The target is the crossover junction endodeoxyribonuclease RusA.

Target sequence: MSKLKLGEELINLTEFFMAMEPPTVTHQEHKVTIVNGRPVFYDPPELKAAKEKLIGNLYKYRIMEPYRTGVRLITKWCFPKKEHKDGEYRITKPDTDNLQKMLKDCMTLVGFWKDDALVASEITEKFWAKTPGIYIRIEEL

Starting nanobody, numbered sequentially along the chain: QVQLVESGGGLVQAEGSLRLSCLVSGDGFSTGQLGWYRQAPGKQREFVARIVSIGLTYYADSVRGRFTISKDNSKKTLYLQMGSLQPEDTAVYYCRLIADDDYWGQGTQVTVSS

This is the structural model for those sequences.
Amino acid sequence: MSKLKLGEELINLTEFFMAMEPPTVTHQEHKVTIVNGRPVFYDPPELKAAKEKLIGNLYKYRIMEPYRTGVRLITKWCFPKKEHKDGEYRITKPDTDNLQKMLKDCMTLVGFWKDDALVASEITEKFWAKTPGIYIRIEEL
Amino acid sequence: QVQLVESGGGLVQAEGSLRLSCLVSGDGFSTGQLGWYRQAPGKQREFVARIVSIGLTYYADSVRGRFTISKDNSKKTLYLQMGSLQPEDTAVYYCRLIADDDYWGQGTQVTVSS
């Protein structure tokens, strides 16, 4: 867990940029099948692959002590810009709520916090960007 | 009620090996995060290793390559295999479960003689 000194106080801060192409497949891709006569929700292969990619990249920035108190999660989703201007807001799918749900699920599985219910404050933006990736900052409240 | 009981501590010579066990009773073993911490006399408790529900592991730099954390969900038992032990590893070792709350064991003493 990285800490910043602000005046004479230590503030727990986790902040990093995952250089990667952010996934565009999200939880809206859930499927339903029948197992033993009961409906079961499952992730399609594309969503499973997206989650595995996120987990693998998040693991590189793993923290030794998970957050146990309320946090603010700040994210910036930077998609490859293609024909768009660098830093232009992305106003097309995927939706930010679906991206955040997938990311928080993966961050829970990697062990950034005991439970994503601790995320009491959430600020997210999505962009077209020259350098694709996901910016993540966690501040204790 | 969740309870954690460490075992496997003792006296060992430098460069030796030891395996710690932590038996967890109650809920949360399979879905929670499990860890080992240690406290030497006069020092703060420090992180040693952690394993999350999907099996990813984390180690303090001071033990990386020498210690291995693992778990057995069917036995609800967390393990710490300690190799290449040095006198600096002497401490009380604590098991921890991070689930709906934080649960700690009572600790087991590991003493590494030079």
């Amino acid at each position: 867990m990285s800490k910043l000194k602000l005046g004479e106080e230590l503030i727990n801060l986790t902040e990093f940029f995952m250089a990667m192409e952010p996934p565009t497949v999200t939880h809206q891709e859930h499927k339903v099948t029948i197992v033993n006569g009961r409906p079961v929700f499952y992730d399609p292969p594309e969503l499973k692959a997206a989650k595995e990619k996120l987990i693998g990249n998040l693991y590189k920035y793993r923290i030794m002590e998970p957050y146990r108190t309320g946090v603010r999660l700040i994210t910036k989703w930077c998609f490859p810009k293609k024909e768009h201007k660098d830093g232009e807001y992305r106003i097309t799918k995927p939706d930010t709520d679906n991206l955040q749900k997938m990311l928080k699920d993966c961050m829970t599985l990697v062990g950034f916090w005991k439970d994503d219910a601790l995320v009491a404050s959430e600020i997210t933006e999505k962009f077209w960007a020259k350098t694709p990736g996901i910016y993540i900052r966690i501040e204790e409240l | 009620q969740v309870q954690l009981v460490e075992s496997g501590g003792g006296l060992v010579q430098a460069e030796g090996s030891l395996r710690l066990s932590c038996l967890v009773s109650g809920d949360g073993f399979s879905t929670g995060q499990l860890g080992w911490y240690r406290q030497a006399p006069g020092k703060q408790r420090e992180f040693v290793a952690r394993i999350v529900s999907i099996g990813l592991t984390y180690y303090a730099d001071s033990v990386r390559g020498r210690f291995t954390i693992s778990k057995d969900n069917s036995k609800k038992t967390l393990y710490l295999q300690m190799g290449s032990l040095q006198p600096e590893d002497t401490a009380v070792y604590y098991c921890r479960l991070i689930a709906d709350d934080d649960y700690w064991g009572q600790g087991t003493q590991v003493t590494v003689s030079s």

All structures and binding effects described here are predicted by computation, and none has been measured.

The first mutant carries Tyr58Asp in the binder's CDR2, where the tyrosine lies against target Tyr59, Arg62 and Met64 and hydrogen-bonds to the backbone of Val110. With this change, binding should weaken, so the starting design remains the current lead. The aspartate forms a salt bridge with target Arg62 and a hydrogen bond to Tyr59, but leaves Met64 and Val110, and binder Gln33, Tyr37 and Arg50 lose hydrogen bonds. The charge pair probably cannot replace the ring's packing.

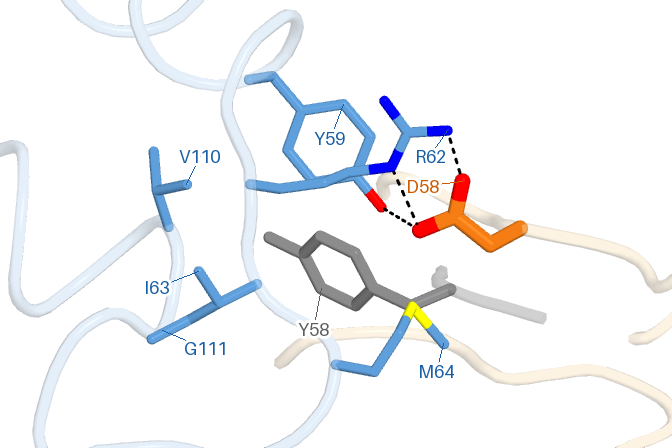
Tyr58Asp, with the old side chain in gray, the new one in orange, and target residues including Tyr59, Arg62 and Met64 in blue. Here and below, any dashes link polar atoms that lie close in one sampled model; only those that persist from model to model count as bonds in the text.

Tyr58Trp/Ala99Gly/Asp100Ser enlarges the same ring and alters CDR3, where Ala99 grazes target Lys114 and the Asp100 backbone hydrogen-bonds to it. Against the current lead, this mutant likely loses heavily on binding. It cannot be placed reliably on the target. An oversized ring or a more flexible loop could be responsible.

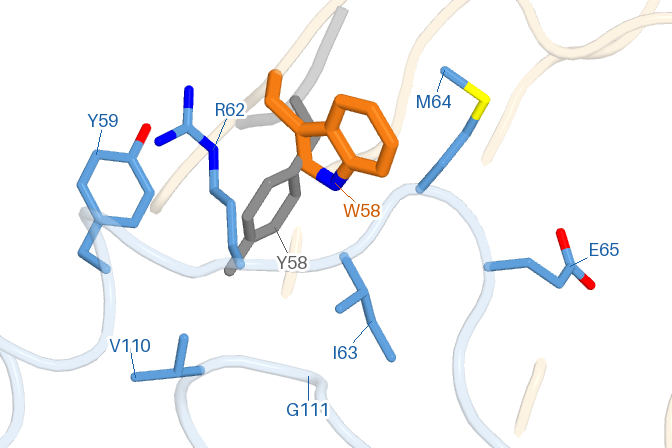
Tyr58Trp among target Tyr59, Arg62, Met64 and Val110.

Tyr58Phe/Arg96Leu/Asp100Gly removes the hydroxyl that bonds to target Val110, the side chain at the backbone contact with Lys114, and a CDR3 arginine that pairs with target Glu65 but sits near Arg68. With these changes, the target is expected to find the binder a tighter partner, and this mutant becomes the current lead. Phe58 keeps the ring contacts, Gly100 keeps the backbone bond, and Leu96 only brushes target Arg68. Binder Tyr37, Phe47 and Arg50 now close around target Glu65. Relief of repulsion between the arginines may outweigh the lost salt bridge, though no single change can be credited.

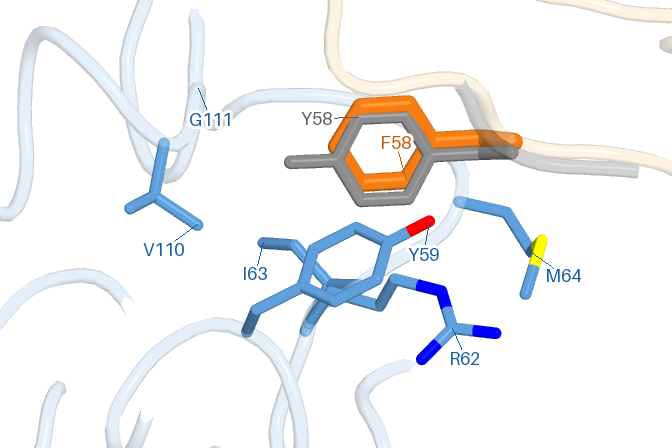
Tyr58Phe beside target Tyr59, Arg62, Met64 and Val110.

Ile54Leu reshapes a CDR2 side chain resting on the target's helical residues Ile55 and Leu109. By the prediction, it likely diminishes binding. Leucine reaches the same residues, so the contacts do not explain the loss.

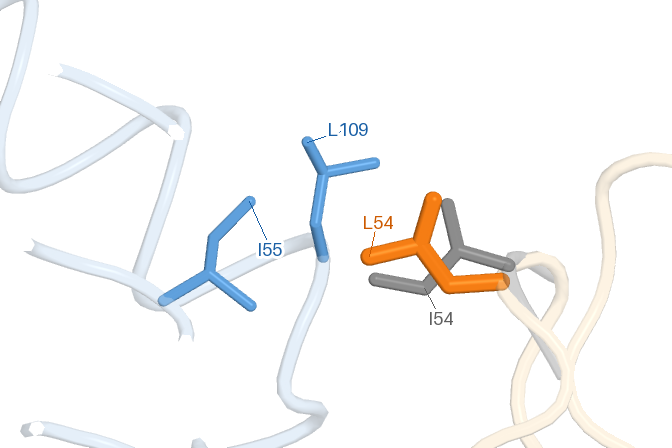
Ile54Leu with target Ile55 and Leu109.

Gln33Asn/Leu56Ile/Gly100Ser spans all three CDRs. Binder Gln33 hydrogen-bonds to the backbone of target Trp113, Leu56 lies against target Tyr59 and Val110, and Gly100 bonds to target Lys114. Judged against the current lead, the combination confers greatly diminished predicted binding. Ile56 and Ser100 keep their partners, but Asn33 loses the hydrogen bond, perhaps for lack of reach. Binder Thr57 and Phe58 trade target Tyr59 for Arg62 and Ile63, respectively, and binder Ile54 leaves target Ile55. Any of the changes could contribute.

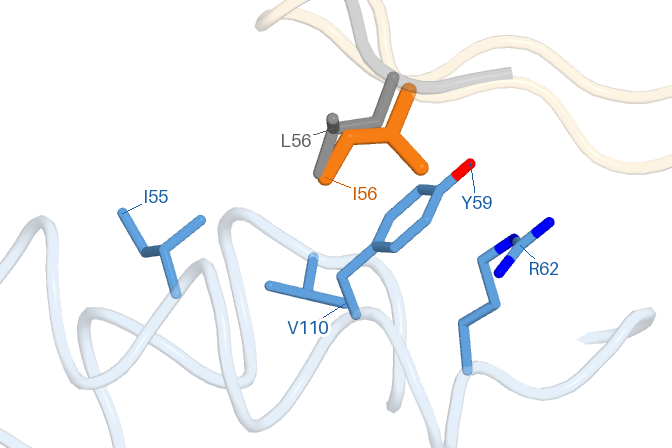
Leu56Ile near target Ile55, Tyr59, Arg62 and Val110.

Phe58Gly removes the ring that covers target Tyr59, Arg62 and Met64. When it is applied, binding should weaken sharply. Glycine makes only glancing contact, and binder Arg50 shifts toward target Val110 and the like-charged Arg62, giving up contacts with Met64, Glu65 and Pro66. The ring seems both to fill this site and to position Arg50.

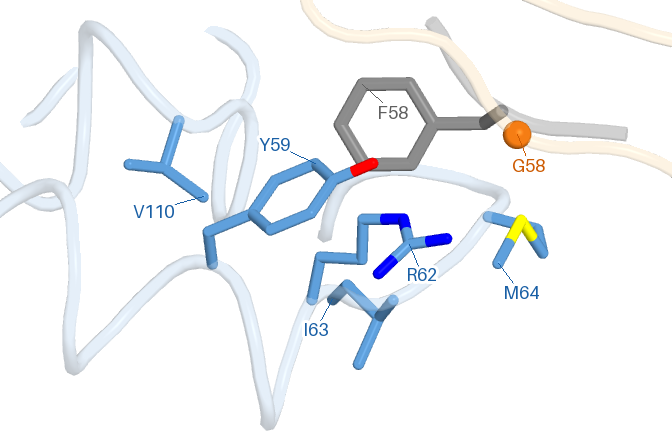
Phe58Gly facing target Tyr59, Arg62 and Met64.

Thr57Glu/Phe58Tyr/Asp101Val restores that ring's hydroxyl and replaces binder Thr57, whose backbone bonds to target Tyr59, and Asp101, which skims target Lys114. This mutant likely loses to the current lead by a wide margin. Tyr58 regains the bond to target Val110 but leaves Met64, Glu57 loses the backbone bond, and Val101 stays peripheral. Binder Ile98 and Asp102 also lose their packing against target Pro66 and Arg68. The cause cannot be pinned on one change.

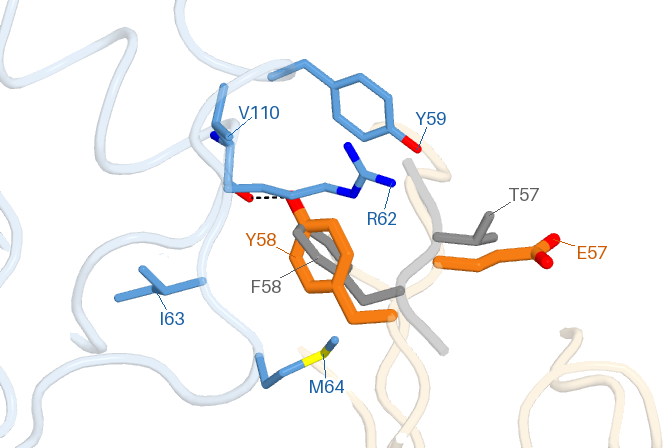
Phe58Tyr and Thr57Glu with target Tyr59, Arg62, Met64 and Val110.

Val52Ile adds a carbon to a CDR2 residue that, in the current lead, lightly contacts target Leu109, Val110 and Gly111. The target is predicted to find this mutant a far looser partner. No dependable bound structure emerges, which suggests there is less room here than the light contact implies.

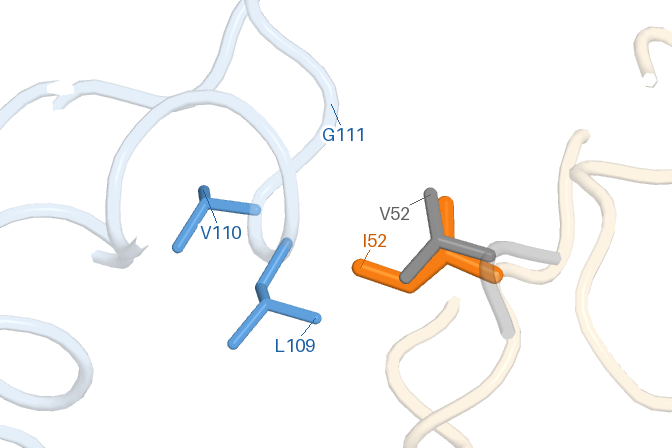
Val52Ile beside target Leu109, Val110 and Gly111.

Leu96Gln puts a polar amide where the binder's leucine brushes target Arg68. According to the model, it likely diminishes binding severely. The binding geometry becomes uncertain. Glutamine may fare poorly because it offers neither leucine's nonpolar surface nor the original arginine's salt bridge.

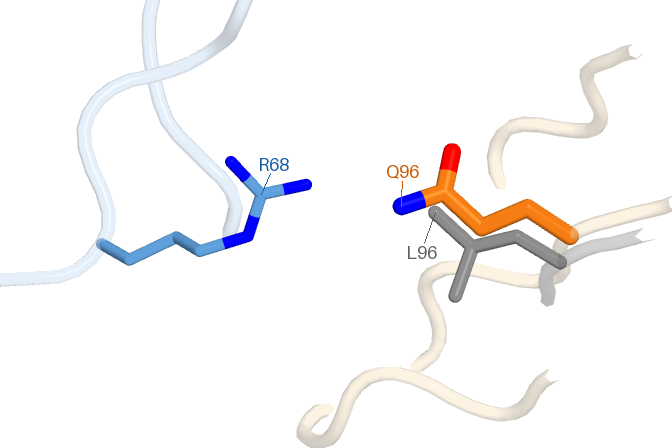
Leu96Gln near target Arg68.

Ser53Gly/Leu56Phe/Asp101Glu replaces the leucine lying against target Tyr59 and Val110, along with a serine and an aspartate that graze target Leu109 and Lys114. Relative to the current lead, it confers much poorer computed binding, with no trustworthy placement on the target. Crowding by phenylalanine and loosening of CDR2 by glycine are both plausible, but neither is tested alone.

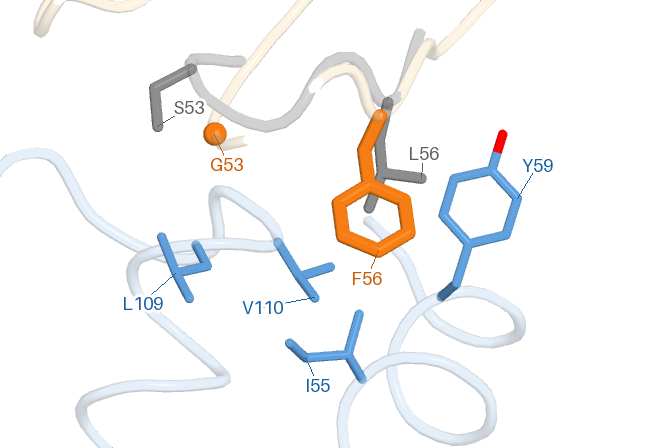
Leu56Phe and Ser53Gly with target Ile55, Tyr59, Leu109 and Val110.

Leu96Ile moves the branch point of the binder side chain at the edge of target Arg68. Binding should persist about unchanged, and the current lead keeps leucine. Isoleucine makes the same faint contact, although binder Phe58 slips off target Tyr59. Nonpolar character may matter more than exact shape at this position.

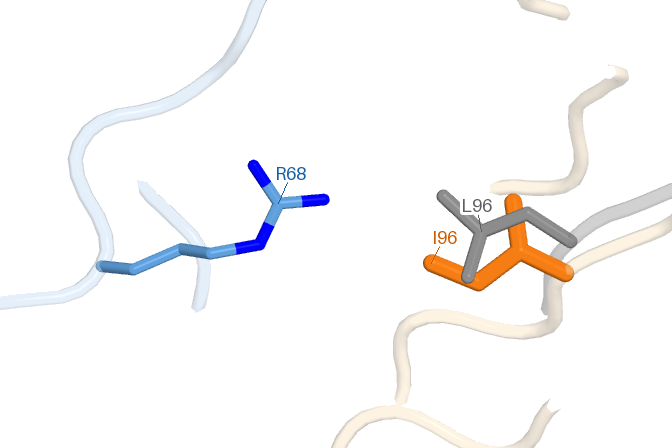
Leu96Ile near target Arg68.

Val52Thr swaps a methyl for a hydroxyl next to target Leu109, Val110 and Gly111. Against the current lead, it likely loses on binding. Threonine keeps those light contacts, but binder Arg50 no longer lies against target Glu65, nor binder Phe58 against target Tyr59. Together with the isoleucine result, this suggests a site suited to both valine's size and its nonpolar surface.

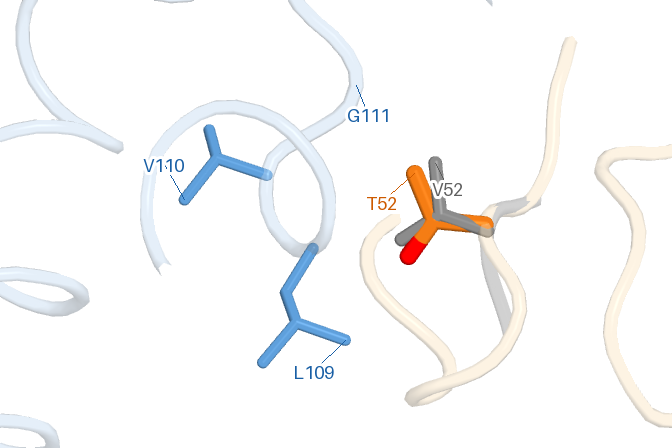
Val52Thr beside target Leu109, Val110 and Gly111.

Ile54Val shortens the side chain that spans target Ile55 and Leu109. If it is built in, the target should find the binder a looser partner. Valine keeps target Leu109 but no longer reaches Ile55. Since leucine also falls short, isoleucine's length and branching probably both count.

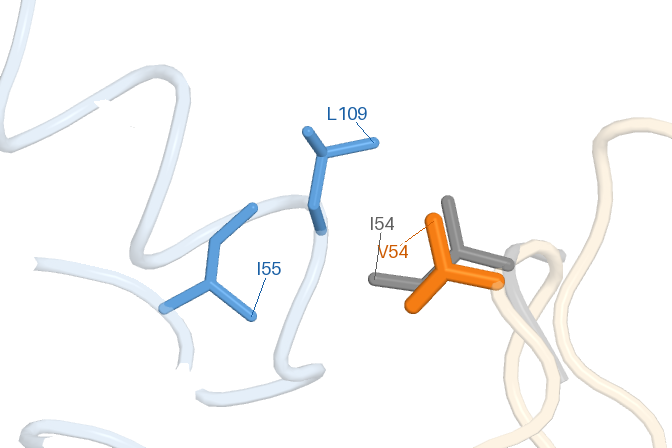
Ile54Val with target Ile55 and Leu109.

Thr31Ser/Val52Thr/Leu96Arg alters a CDR1 threonine with no consistent target contact, the valine beside target Val110, and the leucine near target Arg68. From the modelling, the combination likely diminishes binding greatly, and no bound arrangement can be trusted. Val52Thr is already unfavorable alone, and renewed repulsion from target Arg68 may add to its cost.

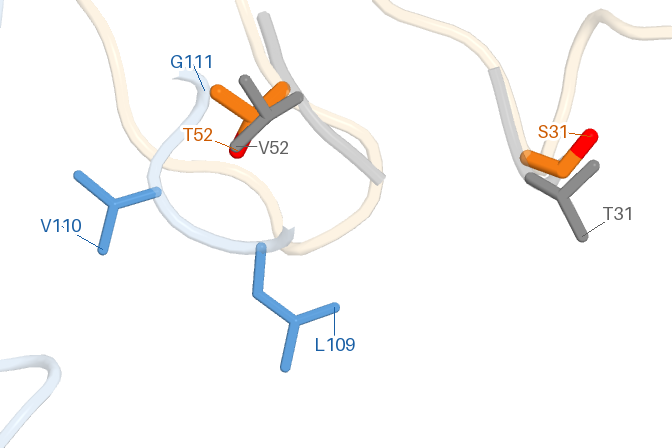
Val52Thr and Thr31Ser, shown with target Leu109, Val110 and Gly111.

Gly100Asp restores the starting residue where the binder's backbone hydrogen-bonds to target Lys114. Judged against the current lead, it confers improved predicted binding and is carried forward. The backbone bond remains and no salt bridge appears, so the contacts leave the gain unexplained. Aspartate may stiffen the loop or attract the lysine from a distance.

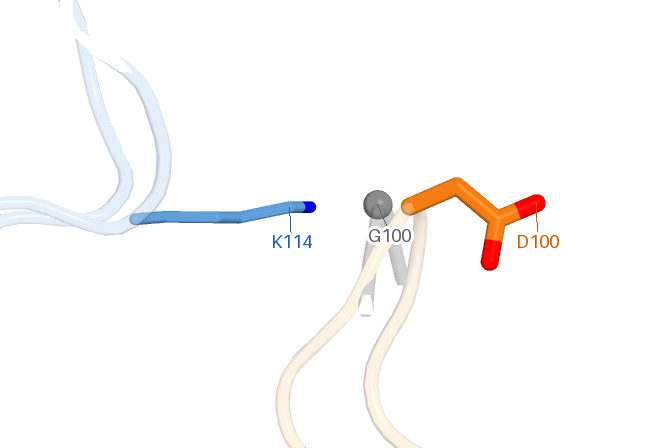
Gly100Asp next to target Lys114.

Thr57Ser removes a methyl from the binder residue whose backbone bonds to target Tyr59. When this change is applied to the new lead, binding should weaken. The hydrogen bond survives and the contacts reveal no cause, though threonine's branching may help CDR2 hold its shape.

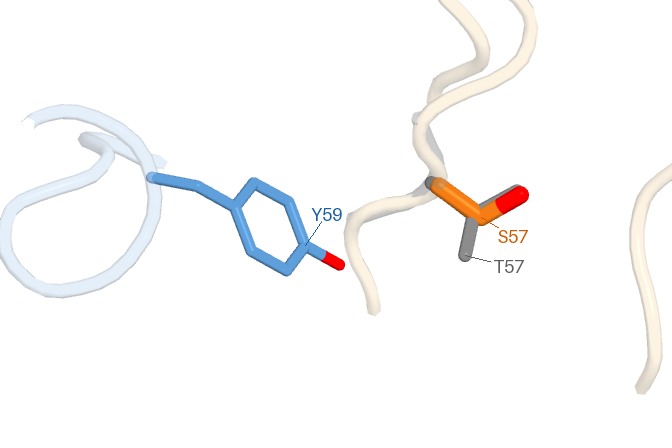
Thr57Ser next to target Tyr59.

The best design is the starting nanobody with Tyr58Phe/Arg96Leu. It is predicted to bind far better than the start, with a confidently modelled interface, though neither change is tested alone.

Final sequence: QVQLVESGGGLVQAEGSLRLSCLVSGDGFSTGQLGWYRQAPGKQREFVARIVSIGLTFYADSVRGRFTISKDNSKKTLYLQMGSLQPEDTAVYYCLLIADDDYWGQGTQVTVSS

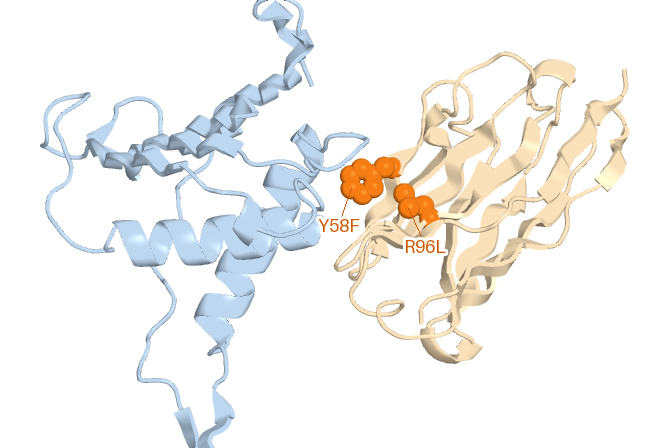
The final complex, with the target in pale blue, the binder in pale orange, and the side chains from Tyr58Phe/Arg96Leu as orange spheres.

The predictions favor a binder whose CDR2 presents closely sized nonpolar side chains: Ile54 against target Ile55 and Leu109, Leu56 against target Tyr59 and Val110, and Phe58 across target Tyr59, Arg62 and Met64. Valine is preferred at binder position 52 and threonine at 57. In CDR3, leucine or isoleucine suits position 96, and aspartate does better than glycine at 100.

The favored design also keeps the surrounding contacts, most of them never tested singly. Binder Gln33 bonds to the target backbone at Trp113, and binder Arg50 does so at Ile63, Met64 and Gly111. Framework Tyr37 and Phe47 meet target Glu65, binder Ile98 lies against target Pro66 and Lys114, and binder Asp102 forms a salt bridge with target Arg68.

The predictions argue against removing the ring at binder position 58, adding bulk or polarity at 52, reshaping 54, or placing glutamine at 96. They also suggest that a new salt bridge is a poor trade when it costs well-fitted packing.